An aspartate on a helix of the target, a DUF2087 domain-containing protein from Actinomycetota, stands out at this site: a histidine and an asparagine of the starting 90-residue minibinder both hydrogen bond to it. All structures and binding outcomes here come from computational prediction, and none has been measured.

Target: MGTDDLRRAAEAQREVVRQRYFDQDGRLHTMPRKQSRKLAVLDLIAGRFIPGVHYLEVEVNRELIGLYDDYVSLRRALIDFGFMDRADGRYWRSGGTVEV

Starting binder: SPYTFNVFHFINLVLEFKDAIDAGKSDAERLKKFNRAVTWYLQNSGKFPKNREEMLAKAEEALKLANKDIKKANQLLVEIAIILYKNLQQ

Modelled complex:
Amino acid sequence: MGTDDLRRAAEAQREVVRQRYFDQDGRLHTMPRKQSRKLAVLDLIAGRFIPGVHYLEVEVNRELIGLYDDYVSLRRALIDFGFMDRADGRYWRSGGTVEV
Amino acid sequence: SPYTFNVFHFINLVLEFKDAIDAGKSDAERLKKFNRAVTWYLQNSGKFPKNREEMLAKAEEALKLANKDIKKANQLLVEIAIILYKNLQQ
């Protein structure tokens, strides 16, 4: 088993999450209540941001407003659950899911 | 399940790092942060009795290599991802 197999498995899982929680326009129709499902949704959304790139808040908002009406709550969840960091008006992909 | 999500998140991250390394845009400090999170998870989770020592040994070696040979460091983390994925399939 190599990286090609892992890539296929990861894409299949992303498609499961996409079909379950997003509509055909790519908008999040339901934020799951269950934390594991919520984290899966946030992981998919975080993938829209390129690691190593620092974004202005307006740039982050622009990506998120097309996904969910309450984009401010979504942006905060990306920070709170460790998918992104922020400082001095800038946002970027975090170093890992768990910083414990 | 929370275990399923953690495995796929881990898989997503090792593949992101692989792509960045292949493109010459690697970030050793970010990889080490990820590596430490994986190590903590393996040490503190009650859910990985199978192959736990093997995975921890790989994570320890990967951490040592991150600044010296980041491609090999990530390859060791990919091997951990493969073990976790196989365990998920059982």

That aspartate is target D43, and its partners, binder H9 and N12, sit on helix 1, which makes much of the interface. Binder helix 2 meets the target's C-terminal tail, and helix 4 covers its N-terminal end. Each step mutates the working design, meaning the best binder so far.

### Step 1: position 12

The mutation is N to D at position 12, where the asparagine hydrogen bonds to target R14 and D43. Predicted binding is far weaker, so N12 stays. The variant cannot be placed on the target with confidence, plausibly because the new carboxylate repels D43 and cannot donate a hydrogen bond to it.

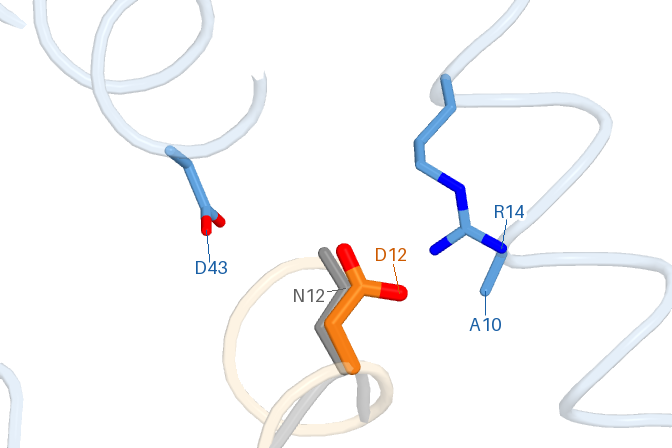
N to D at position 12, overlaid on the earlier pose, with the old side chain gray, the new one orange, and target A10, R14 and D43 blue. The close-ups each come from a single predicted structure, whose polar contacts are dashed; the description keeps to bonds found in a majority of the models.

### Step 2: position 25

K to A at position 25 trims a loop lysine that has no lasting contact with the target. The variant is a better predicted binder and becomes the working design. A25 makes no lasting contact either, but the pose shifts. Binder H9 leaves target D43 and F83 for L39, binder N12 lets go of target R14, and binder R36 hydrogen bonds to the backbone of target G82. These contacts don't reveal why the alanine helps.

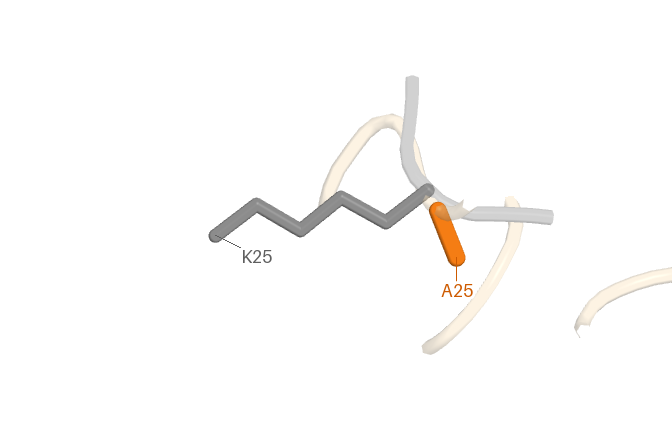
K to A at position 25, with the old binder overlaid on the new pose and no target residue near enough to draw.

### Step 3: positions 2 and 78

This step pairs P to D at position 2 with V to Y at position 78. The loop proline grazes target S36 and R37, and the helix 4 valine rests on target T3. Predicted binding hardly changes, and neither mutation is kept. Binder D2 forms salt bridges with target K34 and R37 and a hydrogen bond with S36. Binder Y78 bonds to the backbone of target G2 and T3 and reaches L6, which binder I82 loses. That loss may offset the gains.

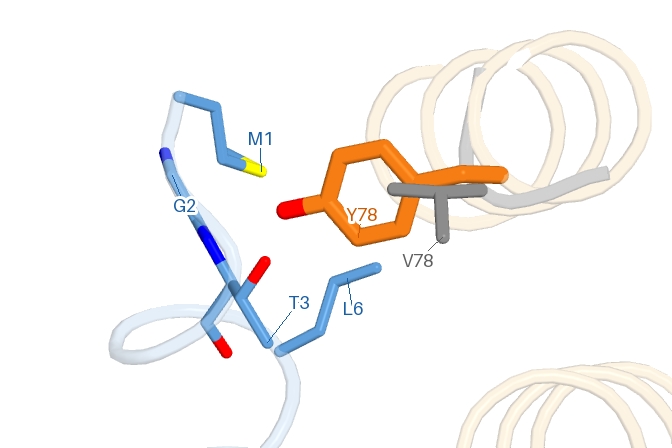
V to Y at position 78, beside target M1, G2, T3 and L6.

### Step 4: positions 16 and 18

Helix 1 takes E to Y at position 16 and K to W at position 18. The glutamate lies against target G95 and G96, bonds to the G96 backbone and sits near the like-charged D43, while the lysine touches target T3. The pair badly underperforms in silico and is dropped. No reliable pose emerges. Either large ring could crowd the interface, but their effects can't be separated.

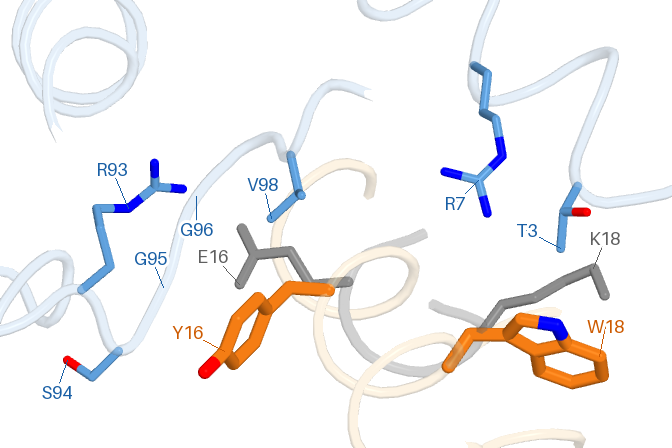
E to Y at position 16 and K to W at position 18, with target T3, R7 and R93 to G96.

### Step 5: positions 9 and 16

Next come H to W at position 9, where the histidine leans on target L39, and E to Q at position 16, facing the target's tail glycines. The variant is predicted to bind far more weakly and is discarded. With no trustworthy pose, the cause is uncertain: tryptophan may be too bulky, or glutamine may hold the tail poorly.

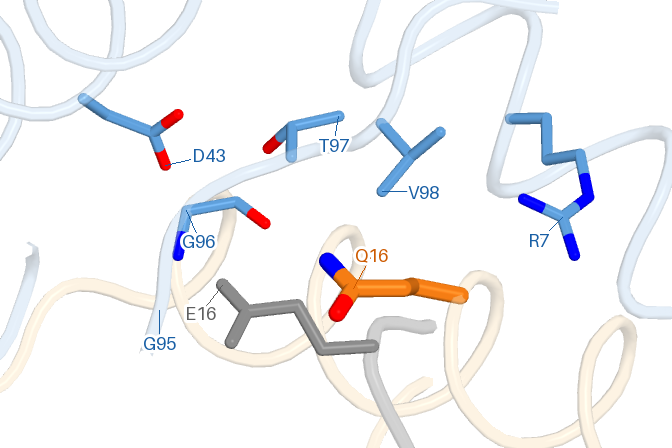
E to Q at position 16, overlaid on the earlier pose, near target D43, G95, G96 and T97.

### Step 6: position 8

F to E at position 8 replaces a helix 1 ring lying across target A9, A10 and Q13. This is predicted to weaken binding greatly, so F8 remains. The glutamate still reaches target A9 and Q13 but misses A10, and nearby packing rearranges. Alanines offer a nonpolar surface with nothing to balance a charge, which probably explains the preference for a ring.

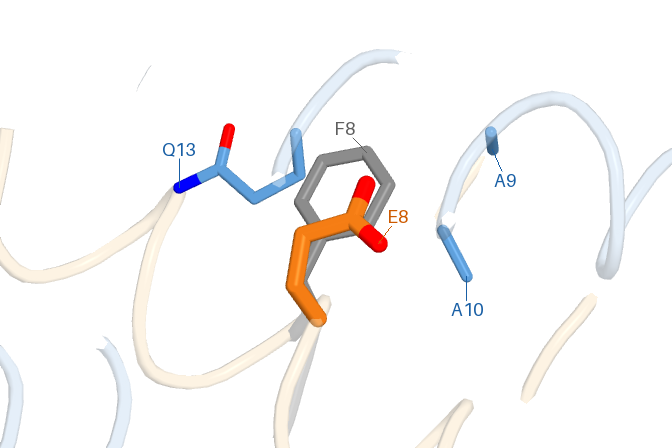
F to E at position 8, against target A9, A10 and Q13.

### Step 7: positions 16 and 33

The mutations are E to T at position 16 and, on helix 2, K to Q at position 33. The old residues hydrogen bond to the target backbone at G96 and S94, respectively. The result is a much poorer predicted binder and is set aside. Binder T16 bonds to target R93 instead, binder Q33 has no steady partner, and the pose shifts, undoing the contact changes of step 2. A looser hold on the tail backbone may be responsible.

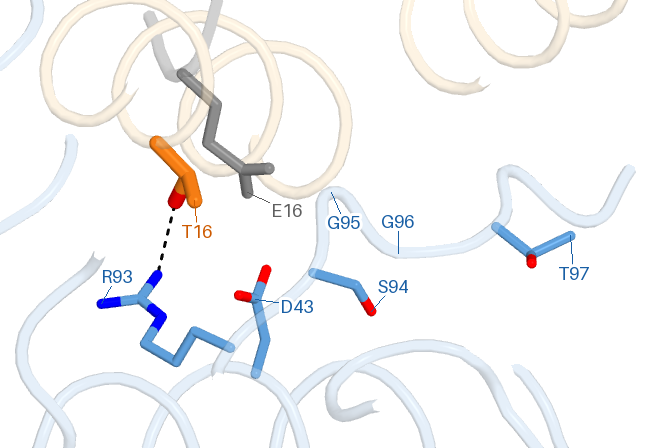
E to T at position 16, with target D43 and R93 to T97.

### Step 8: positions 5 and 16

Here F to Y at position 5 joins E to D at position 16. The helix 1 phenylalanine nestles among target V17, S36, R37 and A40, and the glutamate holds target G96. In silico the variant performs about the same, so the working design stands. Binder Y5 keeps those neighbours except V17, while binder D16 only brushes the tail. Both mutations preserve side chain character, which may be why they are tolerated.

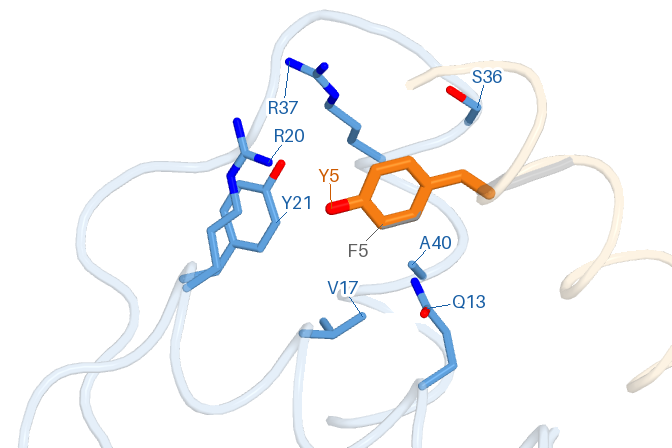
F to Y at position 5, among target V17, Y21, S36, R37 and A40.

### Step 9: position 86

K to R at position 86 alters a helix 4 residue resting against target M1. Predicted binding is essentially unchanged, and K86 stays. Arginine makes the same contact, suggesting that either long side chain serves.

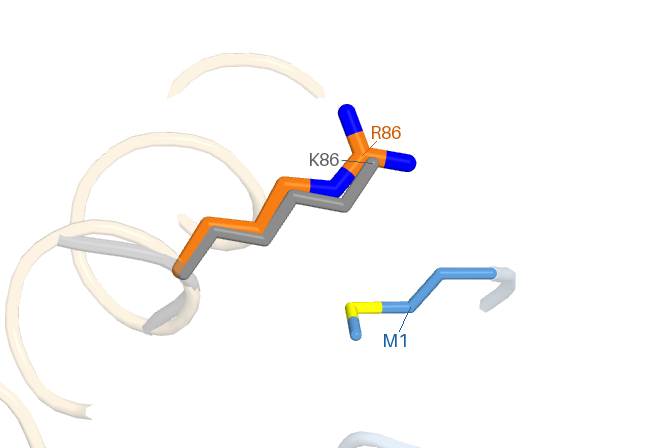
K to R at position 86, next to target M1.

### Step 10: positions 5 and 6

F to H at position 5 changes the ring between target V17 and A40, and N to D at position 6 changes a neighbour that skims target S36. The pair is predicted to bind about as tightly as before and is not adopted. Binder H5 retains target S36, R37 and A40 but loses V17, and binder D6 still only skims S36. A smaller flat ring seems adequate.

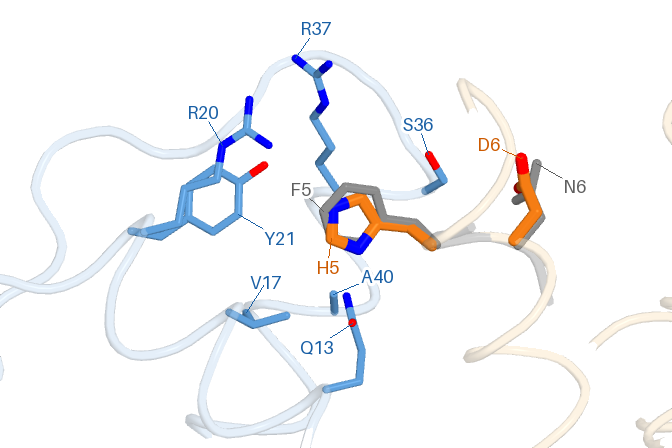
F to H at position 5 and N to D at position 6, with target V17, S36, R37 and A40.

### Step 11: positions 2 and 5

P to D at position 2 now accompanies F to Y at position 5. The proline lightly touches target S36 and R37, and the phenylalanine contacts both, plus V17 and A40. Predicted binding is stronger, and both mutations carry forward. Binder D2 forms salt bridges with target K34 and R37 and bonds to S36, while binder Y5 keeps all the ring's contacts. An acid should suit this basic patch, yet each mutation brought no gain with its earlier partner, so neither gets sole credit.

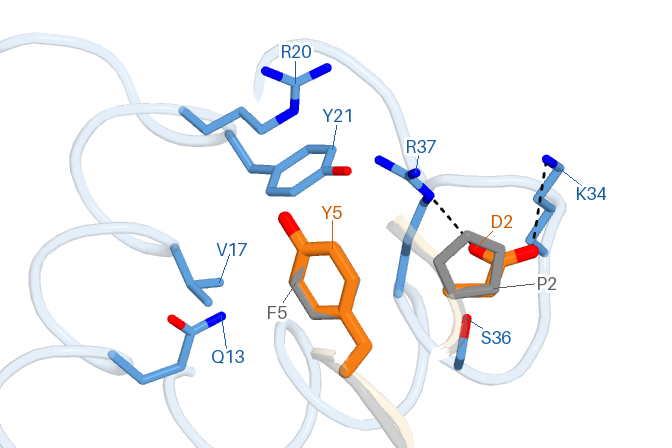
P to D at position 2 and F to Y at position 5, with target V17, K34, S36 and R37.

### Step 12: positions 2 and 82

This step makes D to P at position 2, opposite target K34, S36 and R37, and I to T at position 82, where helix 4 covers target M1 and L6. The variant underperforms the working design in silico and is dropped. The proline merely grazes target S36, the threonine keeps only M1, and binder Y5 slips off target V17. Lost salt bridges and reduced nonpolar packing could both contribute.

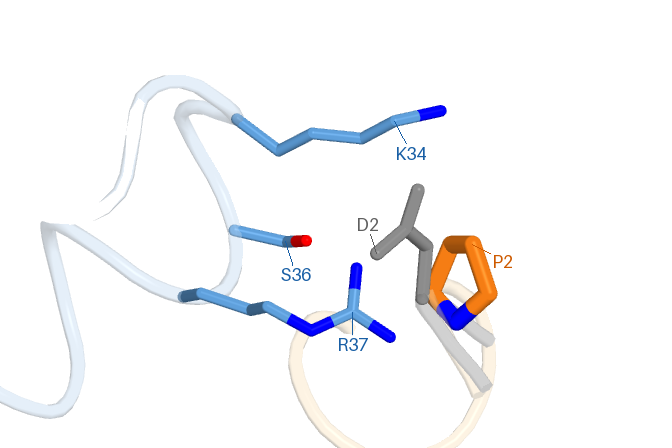
D to P at position 2, near target K34, S36 and R37.

### Step 13: positions 5 and 18

Y to W at position 5 enlarges the ring among target V17, S36, R37 and A40, and K to T at position 18 shortens the residue on target T3. Predicted binding is much weaker, so neither is kept. Binder W5 additionally reaches target R20 and Y21, while binder T18 scarcely meets target T3 and R7. The ring may fit awkwardly despite its extra contacts, or the lysine's packing may matter.

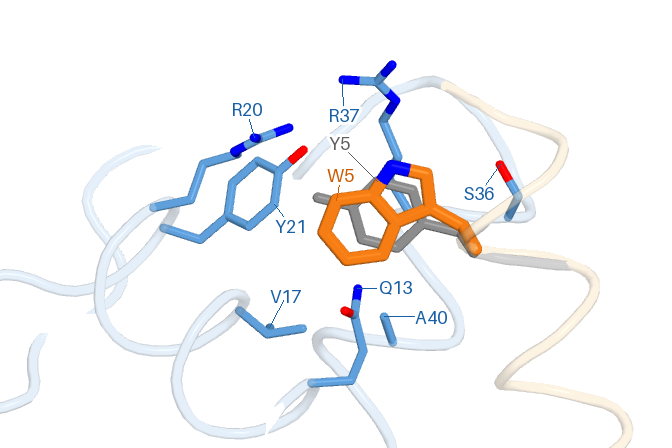
Y to W at position 5, among target V17, R20, Y21, S36, R37 and A40.

### Step 14: positions 2 and 51

D to P at position 2, the partner of target K34, S36 and R37, comes with N to G at position 51, a loop residue without steady target contact. This is a poorer predicted binder, and the working design stands. The salt bridges vanish, and binder G51 gains no contact. Together with step 12, this suggests the aspartate helps, though glycine might also loosen its loop.

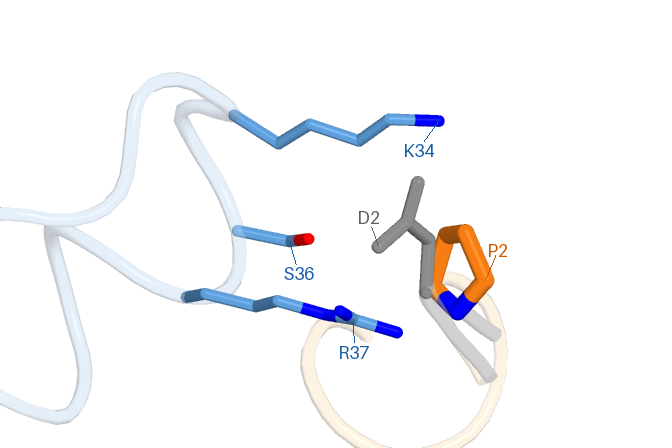
D to P at position 2, facing target K34, S36 and R37.

### Step 15: position 5

Y to Q at position 5 replaces the ring contacting target V17, S36, R37 and A40. The mutation is predicted to weaken binding sharply, so Y5 stays. Glutamine keeps target S36 and R37 but loses the nonpolar V17 and A40, implying that this hollow needs a ring's broad face.

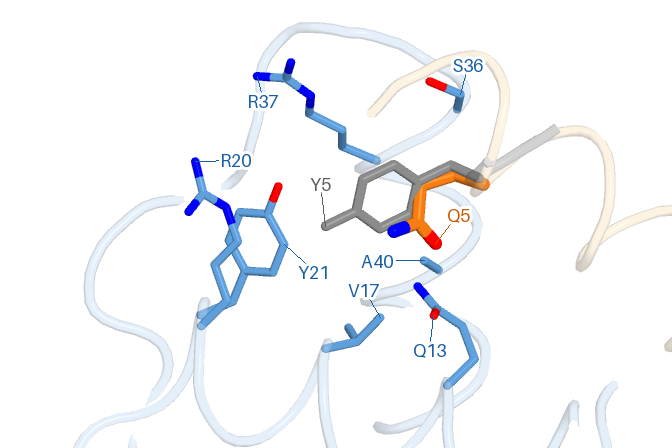
Y to Q at position 5, with target V17, S36, R37 and A40.

### Step 16: positions 8 and 9

The mutations are F to M at position 8, over target A9, A10 and Q13, and H to N at position 9, on target L39. The variant is predicted to bind more weakly and is left behind. Methionine keeps the same partners, asparagine hardly reaches target L39, and binder D2 loses its bond to target S36. Replacing either ring could make the packing less snug.

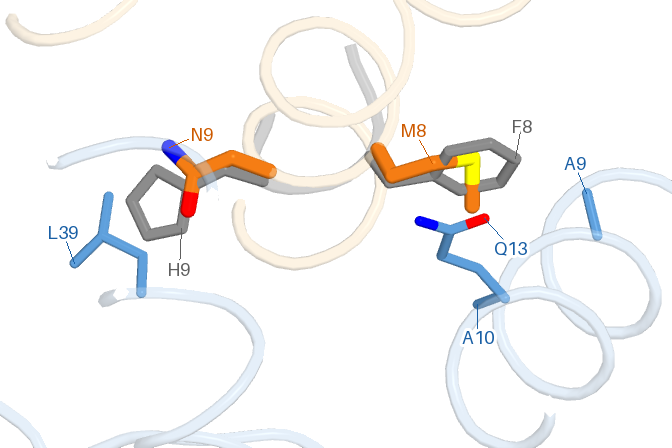
F to M at position 8 and H to N at position 9, with target A9, A10, Q13 and L39.

### Step 17: positions 6 and 53

N to E at position 6 lengthens the residue skimming target S36, and E to K at position 53 reverses a helix 3 charge with no steady target contact. The pair outperforms the working design in silico, and both are kept. Binder E6 lies against target S36 and hydrogen bonds to it, while binder K53 stays unengaged. Binder Y5 gains target Y21 and binder W40 gains target L39, but binder D2 loses its salt bridges and hydrogen bond. Glutamate's reach is a plausible reason, though an indirect effect of K53 can't be excluded.

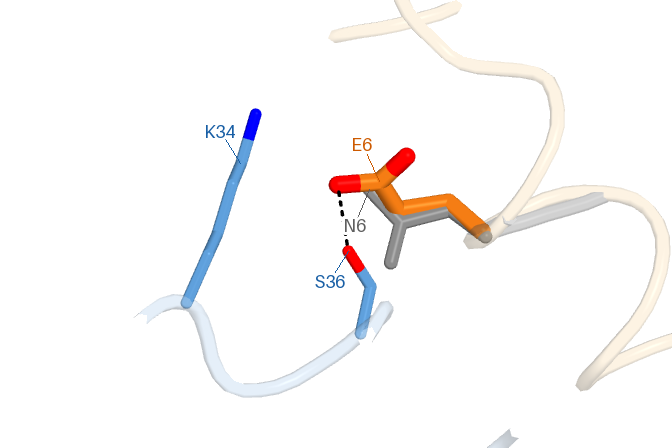
N to E at position 6, beside target K34 and S36.

### What this target wants

The best design comes from step 17 and is a far better predicted binder than the start, with a confidently modelled interface. Its new residues are D2, Y5, E6, A25 and K53.

Final binder: SDYTYEVFHFINLVLEFKDAIDAGASDAERLKKFNRAVTWYLQNSGKFPKNRKEMLAKAEEALKLANKDIKKANQLLVEIAIILYKNLQQ

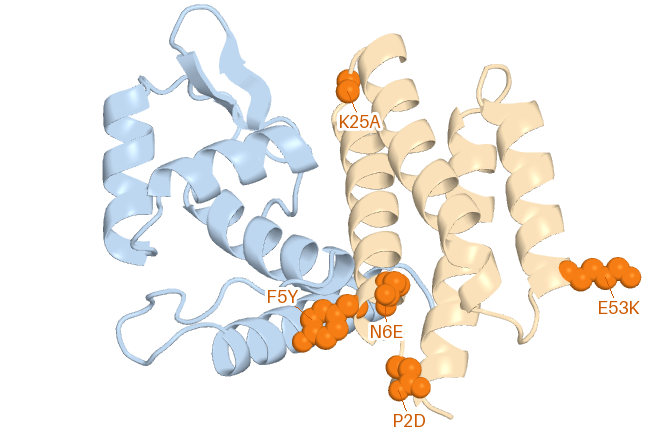
The final complex, with the target pale blue, the binder pale orange and side chains that differ from the start as orange spheres.

The predictions favor an interface built on binder helix 1. Position 5 wants a moderately sized ring against target S36, R37 and A40, position 8 a phenylalanine over target A9 and A10, and position 12 a neutral amide for target D43. On evidence from paired mutations only, they also favor histidine at 9, lysine at 18, glutamate at 6, and acids at 16 and 2, although the salt bridges from position 2 do not persist.

Around that core, binder I11, L15, I82 and Y85 cover target L6, binder K33 and R36 hold the backbone of target S94, and binder D19 and K32 pair with target R7 and D85, respectively. Alanine at 25 is favored without any steady contact. The clearest things to avoid are an acid at 8 or 12 and glutamine in place of the ring at 5. Every variant that adds tryptophan to helix 1 is also a far poorer predicted binder, though each carries a second mutation.